Changing an antibody Fv against an AlpA family transcriptional regulator

The binder covers a largely helical surface of an AlpA family transcriptional regulator from Actinomycetes. This surface combines tryptophans and leucines with many acidic side chains, and takes in a short loop between helices and the C-terminal tail.

Target sequence: MTASTARDQLTVSQLCEELQISRSTFYEWRQKGRAPVCLVLPNGSLRIRRRDLDRWLATCEEAA

Starting Fv: VH: EVKLVESGGGLVKPGGSLKLSCAASGFKLENLFMSWVRQTPEKRLEWVATITPFPPIDYSLDSVKGRFTFFRDNARNTLYLQMSSLRSEDTAMYFCSRLRLRRRKIYWGQGTLVTVSS VL: DVLMTQTPLSLPVGLGDQASISCRSSQSLTYSNGNAYFEWYLQKPGQSPKLLIYKASNRASGVPDRFSGSGSGTDFTLKISRVEAEDLGVYYCFQSLHTPRTFGGGTKLEIK

Modelled complex:
Amino acid sequence: MTASTARDQLTVSQLCEELQISRSTFYEWRQKGRAPVCLVLPNGSLRIRRRDLDRWLATCEEAA
Amino acid sequence: EVKLVESGGGLVKPGGSLKLSCAASGFKLENLFMSWVRQTPEKRLEWVATITPFPPIDYSLDSVKGRFTFFRDNARNTLYLQMSSLRSEDTAMYFCSRLRLRRRKIYWGQGTLVTVSS
Amino acid sequence: DVLMTQTPLSLPVGLGDQASISCRSSQSLTYSNGNAYFEWYLQKPGQSPKLLIYKASNRASGVPDRFSGSGSGTDFTLKISRVEAEDLGVYYCFQSLHTPRTFGGGTKLEIK
């Protein structure tokens, strides 16, 4: 079996659990243009690609 | 080396104010996840707040909302906790920490003691 | 608030003995994705707390394999297979699923 390279998408709830933040913090970040890049689904719900979360985190967790 | 040093603790009367500092060295604290945790005289640990890269602060304890504010001074590479309307229940050793969420590491300072007493 | 109840409060052991510490939460800490938002910390005398175990069973970086964590839902256990003098201190459980985030009351590990 070859290693999986499938891209994961997170819900807002999953993102908040991974970042250890409240949903209200996330939505305020998004309103202010500071949240990770979001995909908007046809029903209006949000998804975050793992790749985009990782890039966003690289600016917030890496040592100088 | 990565290091965090808290300071600014002391004895203060109820209703008073105090400003704690958390000086970082070996890394730039700008836009990083940080936290404040306190330990009471009874040795209970309390997660006070997660200091997120961008506002708003993710308060954990409801009892400190409106009384504790947090801010960064990037020029001094220092995180501040401004406390006001202090109560005896706020007496604790205050630790700041740097959170490395993906790497599952937490770097801690040695703490600074706040005593709120008549 | 989620109450985290640790037992025992004090645990005297001999060097080389096995030690076991329990933590029970008042609400489930296992989310629908199967992850437990549960951690163990050790605070050695005169030091700040240090992360030992995250997600109930994963050792943090640099933690010896004599430490093992297990459990899910509301019941969690930390085991130390061969206690060493450097393991002395107070062990705290911690949950991060519910706000406020809460610690247990601590278990003091002492050498007889």
């Amino acid at each position: 079996m070859t290693a999986s390279t499938a891209r994961d998408q997170l819900t807002v709830s999953q993102l908040c659990e991974e970042l250890q933040i409240s949903r209200s913090t996330f939505y305020e970040w998004r309103q202010k243009g500071r949240a990770p890049v979001c995909l908007v689904l046809p029903n209006g719900s949000l998804r975050i690609r793992r790749r985009d979360l990782d890039r966003w985190l690289a600016t917030c967790e890496e040592a100088a | 080396e990565v290091k965090l040093v808290e300071s600014g603790g002391g004895l203060v009367k109820p209703g008073g104010s105090l400003k704690l500092s958390c000086a970082a060295s070996g890394f730039k604290l700008e836009n990083l996840f940080m936290s404040w945790v306190r330990q009471t005289p009874e040795k209970r640990l309390e997660w006070v707040a997660t200091i997120t890269p961008f506002p708003p602060i993710d308060y954990s304890l409801d009892s400190v909302k409106g009384r504790f504010t947090f801010f960064r001074d990037n020029a001094r590479n220092t995180l501040y906790l401004q406390m006001s309307s202090l109560r005896s229940e706020d007496t604790a050793m205050y630790f700041c920490s740097r959170l490395r969420l993906r790497r599952r590491k937490i770097y801690w300072g040695q703490g600074t003691l706040v005593t709120v007493s008549s | 608030d989620v109450l985290m109840t640790q037992t025992p409060l004090s645990l005297p052991v001999g060097l080389g003995d096995q030690a076991s510490i329990s933590c029970r939460s008042s609400q489930s800490l296992t989310y629908s994705n199967g992850n437990a938002y549960f951690e163990w910390y050790l605070q050695k005398p005169g030091q700040s707390p240090k992360l030992l175990i995250y997600k109930a069973s994963n050792r943090a970086s640099g933690v010896p394999d004599r430490f093992s964590g297990s459990g899910s839902g509301t019941d969690f256990t930390l085991k130390i297979s061969r206690v060493e003098a450097e393991d002395l201190g107070v062990y705290y459980c911690f949950q991060s699923l519910h706000t406020p985030r809460t610690f247990g009351g601590g278990t003091k590990l002492e050498i007889k």

Binder residues are marked heavy or light, all others belong to the target, and numbering is sequential along each chain. Every structure here is a model, and every verdict on binding is computed from it rather than measured. Each mutant is built on and compared with the reference, the best design so far, initially the starting Fv.

1. Problem: What does heavy D58V, in CDR-H2, do to binding? Solution: Predicted affinity decreases, and the reference stays. The aspartate hydrogen-bonds to the backbone of target S22, which a valine side chain cannot do. That is a plausible cause, though the mutant cannot be placed reliably on the target.

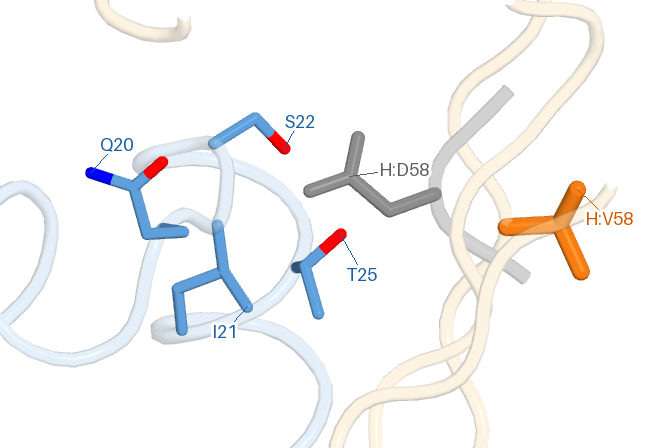
Heavy D58V is laid onto the reference pose, with the old side chain gray, the new one orange, and target Q20, I21, S22 and T25 blue. Each close-up shows one of several predicted models, with close polar atoms joined by dashes; the discussion ignores those that don't recur across predictions.

2. Problem: How does heavy F54Y/L101S, spanning CDR-H2 and CDR-H3, fare? Solution: Computed binding is about the same, and neither change is kept. Heavy F54 lies against target W29, R34 and W56, and heavy L101 against L19. The mutant sits differently, its tyrosine grazing Q20 and its serine hydrogen-bonding to the A64 backbone, so it says little about what the original pose tolerates.

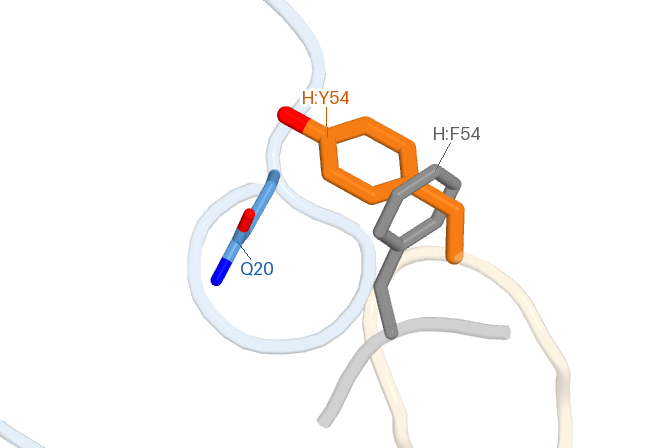
Heavy F54Y appears with target Q20, the old binder laid onto the new pose.

3. Problem: What follows from light Y31S in CDR-L1? Solution: Predicted affinity increases, making this mutant the reference. The tyrosine rests against target E17, whereas serine hydrogen-bonds to it, as light N33 now does too. A small donor seems to suit this carboxylate, even though heavy R102 and R103 lose their salt bridges to target E62.

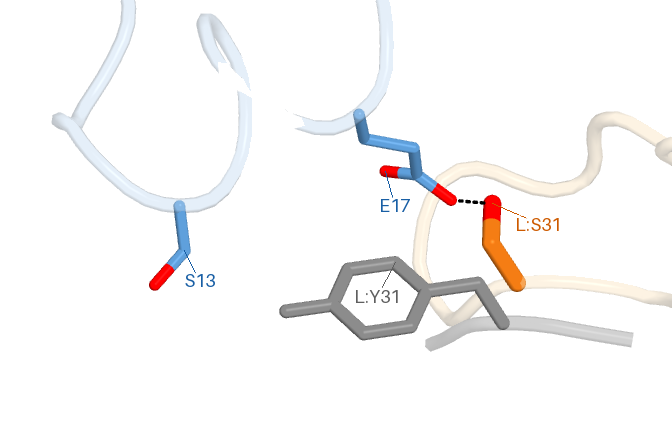
Light Y31S is shown beside target S13 and E17.

4. Problem: What happens when heavy P56S/R100T, in CDR-H2 and CDR-H3, joins light R101Y in CDR-L3? Solution: Computed binding goes down sharply, and the changes are dropped. In the reference, heavy P56 contacts target T25 and E28, light R101 hydrogen-bonds to the Q20 backbone, and heavy R100 only brushes the tail. Losing the proline's packing or that hydrogen bond could matter, but the mutant has no dependable pose to check.

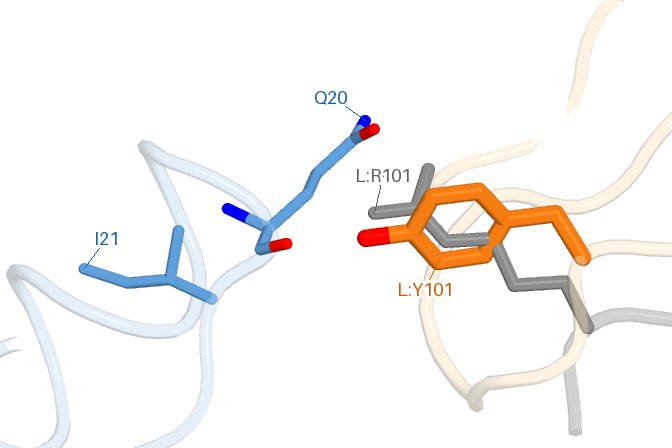
Light R101Y is shown with target Q20 and I21.

5. Problem: How does the CDR-H2 pair heavy T52I/F54Q compare? Solution: It is expected to be a much weaker binder and is set aside. Both original residues touch target W29, and the phenylalanine also meets R34 and W56. Glutamine may cover this aromatic patch poorly, or isoleucine may crowd it; the mutant's placement is too uncertain to tell.

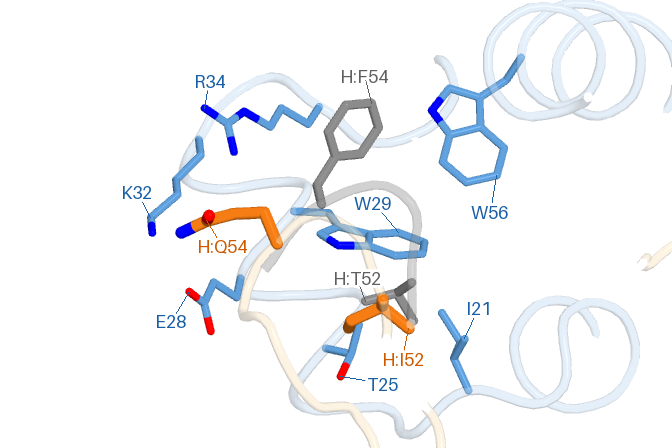
Heavy T52I/F54Q appears among target residues including W29, R34 and W56.

6. Problem: What is the effect of heavy L32S/R100L/L101W, in CDR-H1 and CDR-H3? Solution: Predicted affinity increases greatly, and all three changes enter the reference. Heavy W101 keeps the leucine's contact with target L19, reaches Q20 and L57, and bonds through its backbone to E61. Heavy L100 settles against E61, where the arginine only skimmed the tail, while heavy S32 gives up its predecessor's E61 contact. The broad indole probably buries more nonpolar surface, although no single change is isolated.

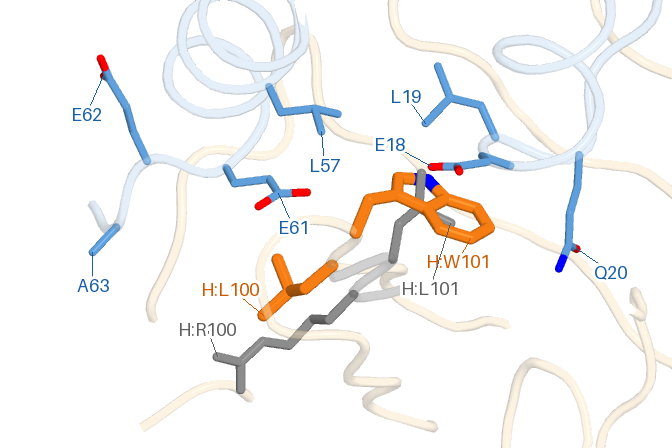
Heavy R100L/L101W is shown with target residues including L19, Q20, L57 and E61.

7. Problem: Where does light Y37D, in CDR-L1, leave the design? Solution: The change is predicted to be damaging, so tyrosine stays. A ring lying against target E17 gives way to a carboxylate near that glutamate, and the like charges presumably repel. Light S96 also loses its packing against target Q20.

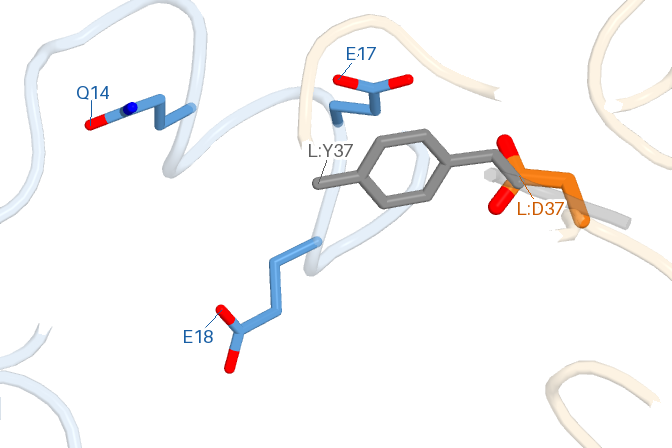
Light Y37D appears beside target Q14, E17 and E18.

8. Problem: What comes of heavy P53F in CDR-H2? Solution: Computed binding goes down, and proline remains. Phenylalanine keeps the contacts with target W29 and C60 and adds R34 and W56. However, heavy F54 loses W56, and heavy F54 and P55 both lose backbone hydrogen bonds to W29. The new ring seems to gain its contacts at its neighbours' expense.

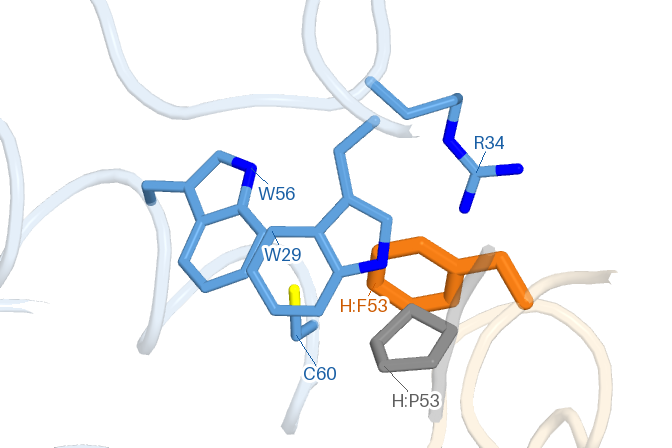
Heavy P53F is shown with target W29, R34, W56 and C60, the old binder laid onto the new pose.

9. Problem: How does light F38L/R101K, in CDR-L1 and CDR-L3, perform? Solution: The pair is predicted to be advantageous and is carried forward. Lysine retains the arginine's packing against target Q20 and the bond to its backbone, while light position 38 has no lasting target contact either way. Heavy D58 gains a hydrogen bond to S22, but heavy F54 and P55 lose some contact with W29. These shifts do not clearly explain the gain.

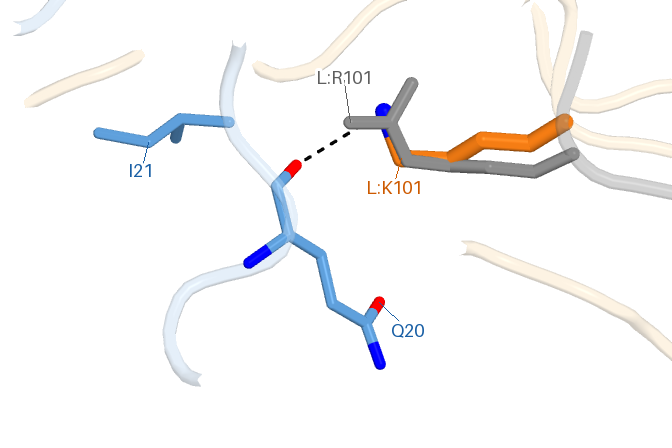
Light R101K appears with target Q20 and I21.

10. Problem: What results from heavy F54Q/R104K, in CDR-H2 and CDR-H3? Solution: Predicted affinity decreases steeply, leaving the reference in place. Glutamine still touches target R34 but loses W56 and the backbone hydrogen bond to W29. Heavy R104 only grazes Q20, and lysine finds no steady partner. Removing the ring is the likelier cause, though it is not tested alone.

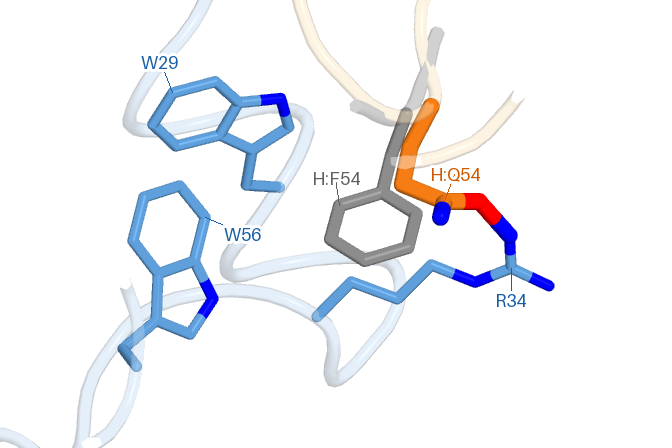
Heavy F54Q is shown beside target W29, R34 and W56.

11. Problem: What does heavy F33W/D58E, in CDR-H1 and CDR-H2, bring? Solution: A weaker binder is expected, and neither change is adopted. Tryptophan keeps target W29 and W56 but trades C60 for L19 and I21, while glutamate preserves the aspartate's hydrogen bonds to S22 and T25. Light K101 loses its bond to the Q20 backbone, so the larger side chains may disturb the fit around this loop.

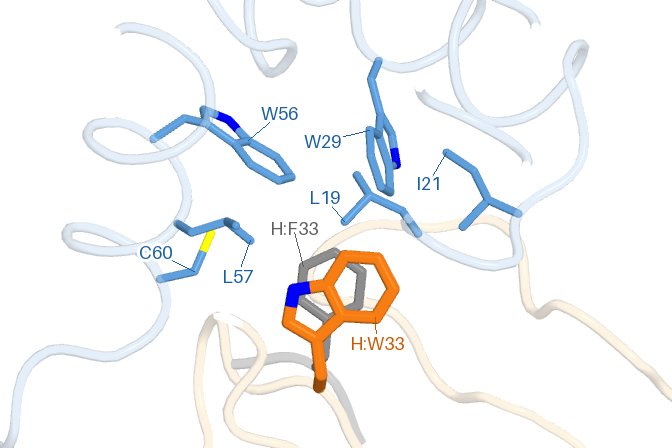
Heavy F33W appears with target L19, I21, W29, W56, L57 and C60.

12. Problem: How does heavy R102V in CDR-H3 fare with light N33Y/E39L in CDR-L1? Solution: The combination is predicted to be severely damaging and is discarded. Valine keeps the arginine's contacts with target L57, A58 and E61, and tyrosine extends from Q14 to S13 and E17. Leucine, however, cannot make light E39's hydrogen bond to Q20. Heavy W101 also loses Q20, and heavy F33 and P53 lose C60, so the cost may be shared.

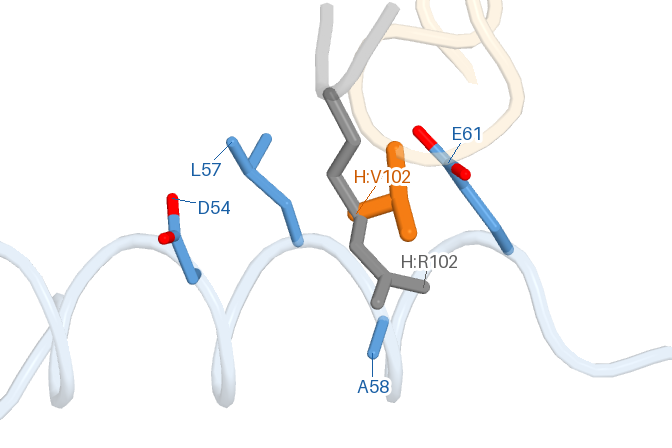
Heavy R102V is shown with target D54, L57, A58 and E61.

13. Problem: What is the outcome of heavy T52S/R102K/R104S, across CDR-H2 and CDR-H3? Solution: Computed binding goes far down, so the reference holds. Heavy S52 still meets target W29, and heavy S104 loses only a glancing contact. Heavy K102 makes a backbone hydrogen bond to E61 but lacks the arginine's packing against L57, A58 and E61. Light E39 and K101 also lose their hydrogen bonds to target Q20, suggesting effects across both chains.

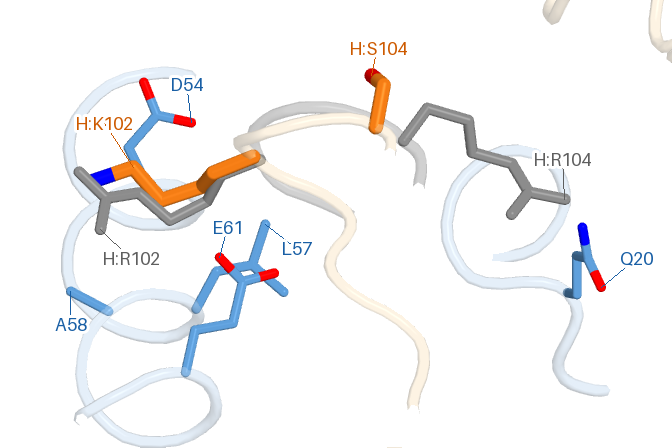
Heavy R102K/R104S appears with target Q20, D54, L57, A58 and E61.

14. Problem: What happens with heavy L100I in CDR-H3 plus light S31D/E39D in CDR-L1? Solution: Predicted affinity decreases, and the mutant is not kept. Isoleucine preserves the contact with target E61. Light D31 replaces a hydrogen bond to E17 with a nearby like charge, the shorter light D39 no longer bonds to Q20, and light K55 loses its salt bridge to E18. The light changes therefore look the more likely cause.

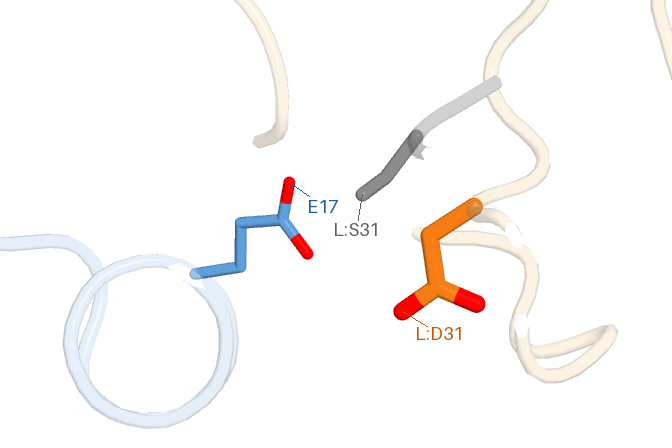
Light S31D is shown beside target E17.

15. Problem: How does heavy L100R/W101L/K105E, all in CDR-H3, compare? Solution: This mutant is expected to be a far weaker binder, and the reference stands. Arginine adds a salt bridge to target E61, but leucine, while keeping L19, loses the tryptophan's reach to E18, Q20 and L57. That lost packing probably outweighs the bridge. Heavy position 105 has no steady target contact in either form, though glutamate there might be unfavorable near an acidic surface.

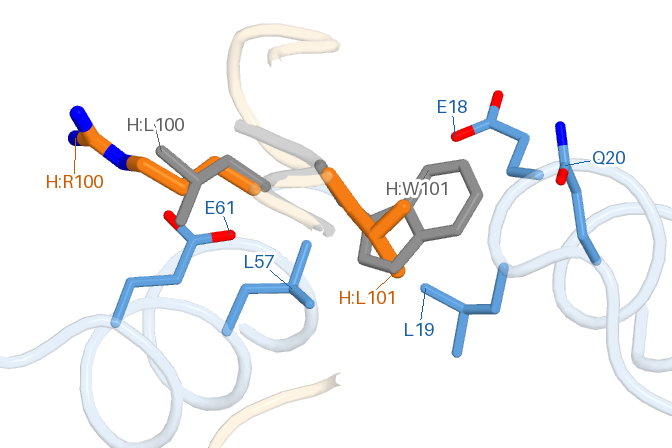
Heavy L100R/W101L appears with target E18, L19, Q20, L57 and E61.

The best design overall is mutant 9, which carries heavy L32S/R100L/L101W and light Y31S/F38L/R101K. Its interface is modelled with confidence, and its predicted affinity is far above that of the starting Fv.

Final Fv: VH: EVKLVESGGGLVKPGGSLKLSCAASGFKLENSFMSWVRQTPEKRLEWVATITPFPPIDYSLDSVKGRFTFFRDNARNTLYLQMSSLRSEDTAMYFCSRLLWRRRKIYWGQGTLVTVSS VL: DVLMTQTPLSLPVGLGDQASISCRSSQSLTSSNGNAYLEWYLQKPGQSPKLLIYKASNRASGVPDRFSGSGSGTDFTLKISRVEAEDLGVYYCFQSLHTPKTFGGGTKLEIK

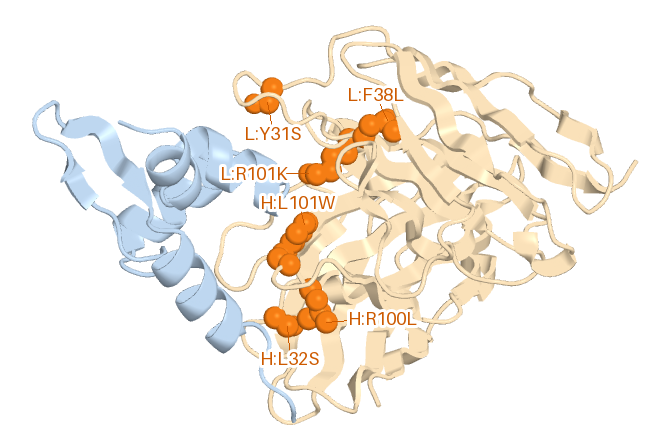
The final complex shows the target in pale blue, the binder in pale orange, and side chains differing from the start as orange spheres.

Against this target, the predictions favor nonpolar cover over two patches. Heavy F33, P53 and F54 fit the surface formed by target W29, W56 and C60. A broad aromatic at heavy 101 spans target E18, L19, Q20 and L57, with heavy L100 against E61 and heavy R102 along L57, A58 and E61. Most of these preferences are inferred from combined changes.

Elsewhere, the predictions favor well-placed polar groups: a small donor at light 31 for target E17, alongside the ring of light Y37; light E39, S96 and K101 around target Q20; light K55 opposite target E18; and aspartate at heavy 58 for target S22 and T25. They argue against acidic side chains beside target E17, a bulky ring at heavy 53, glutamine at heavy 54, and changes that add contacts while breaking the hydrogen bonds to target Q20 or W29.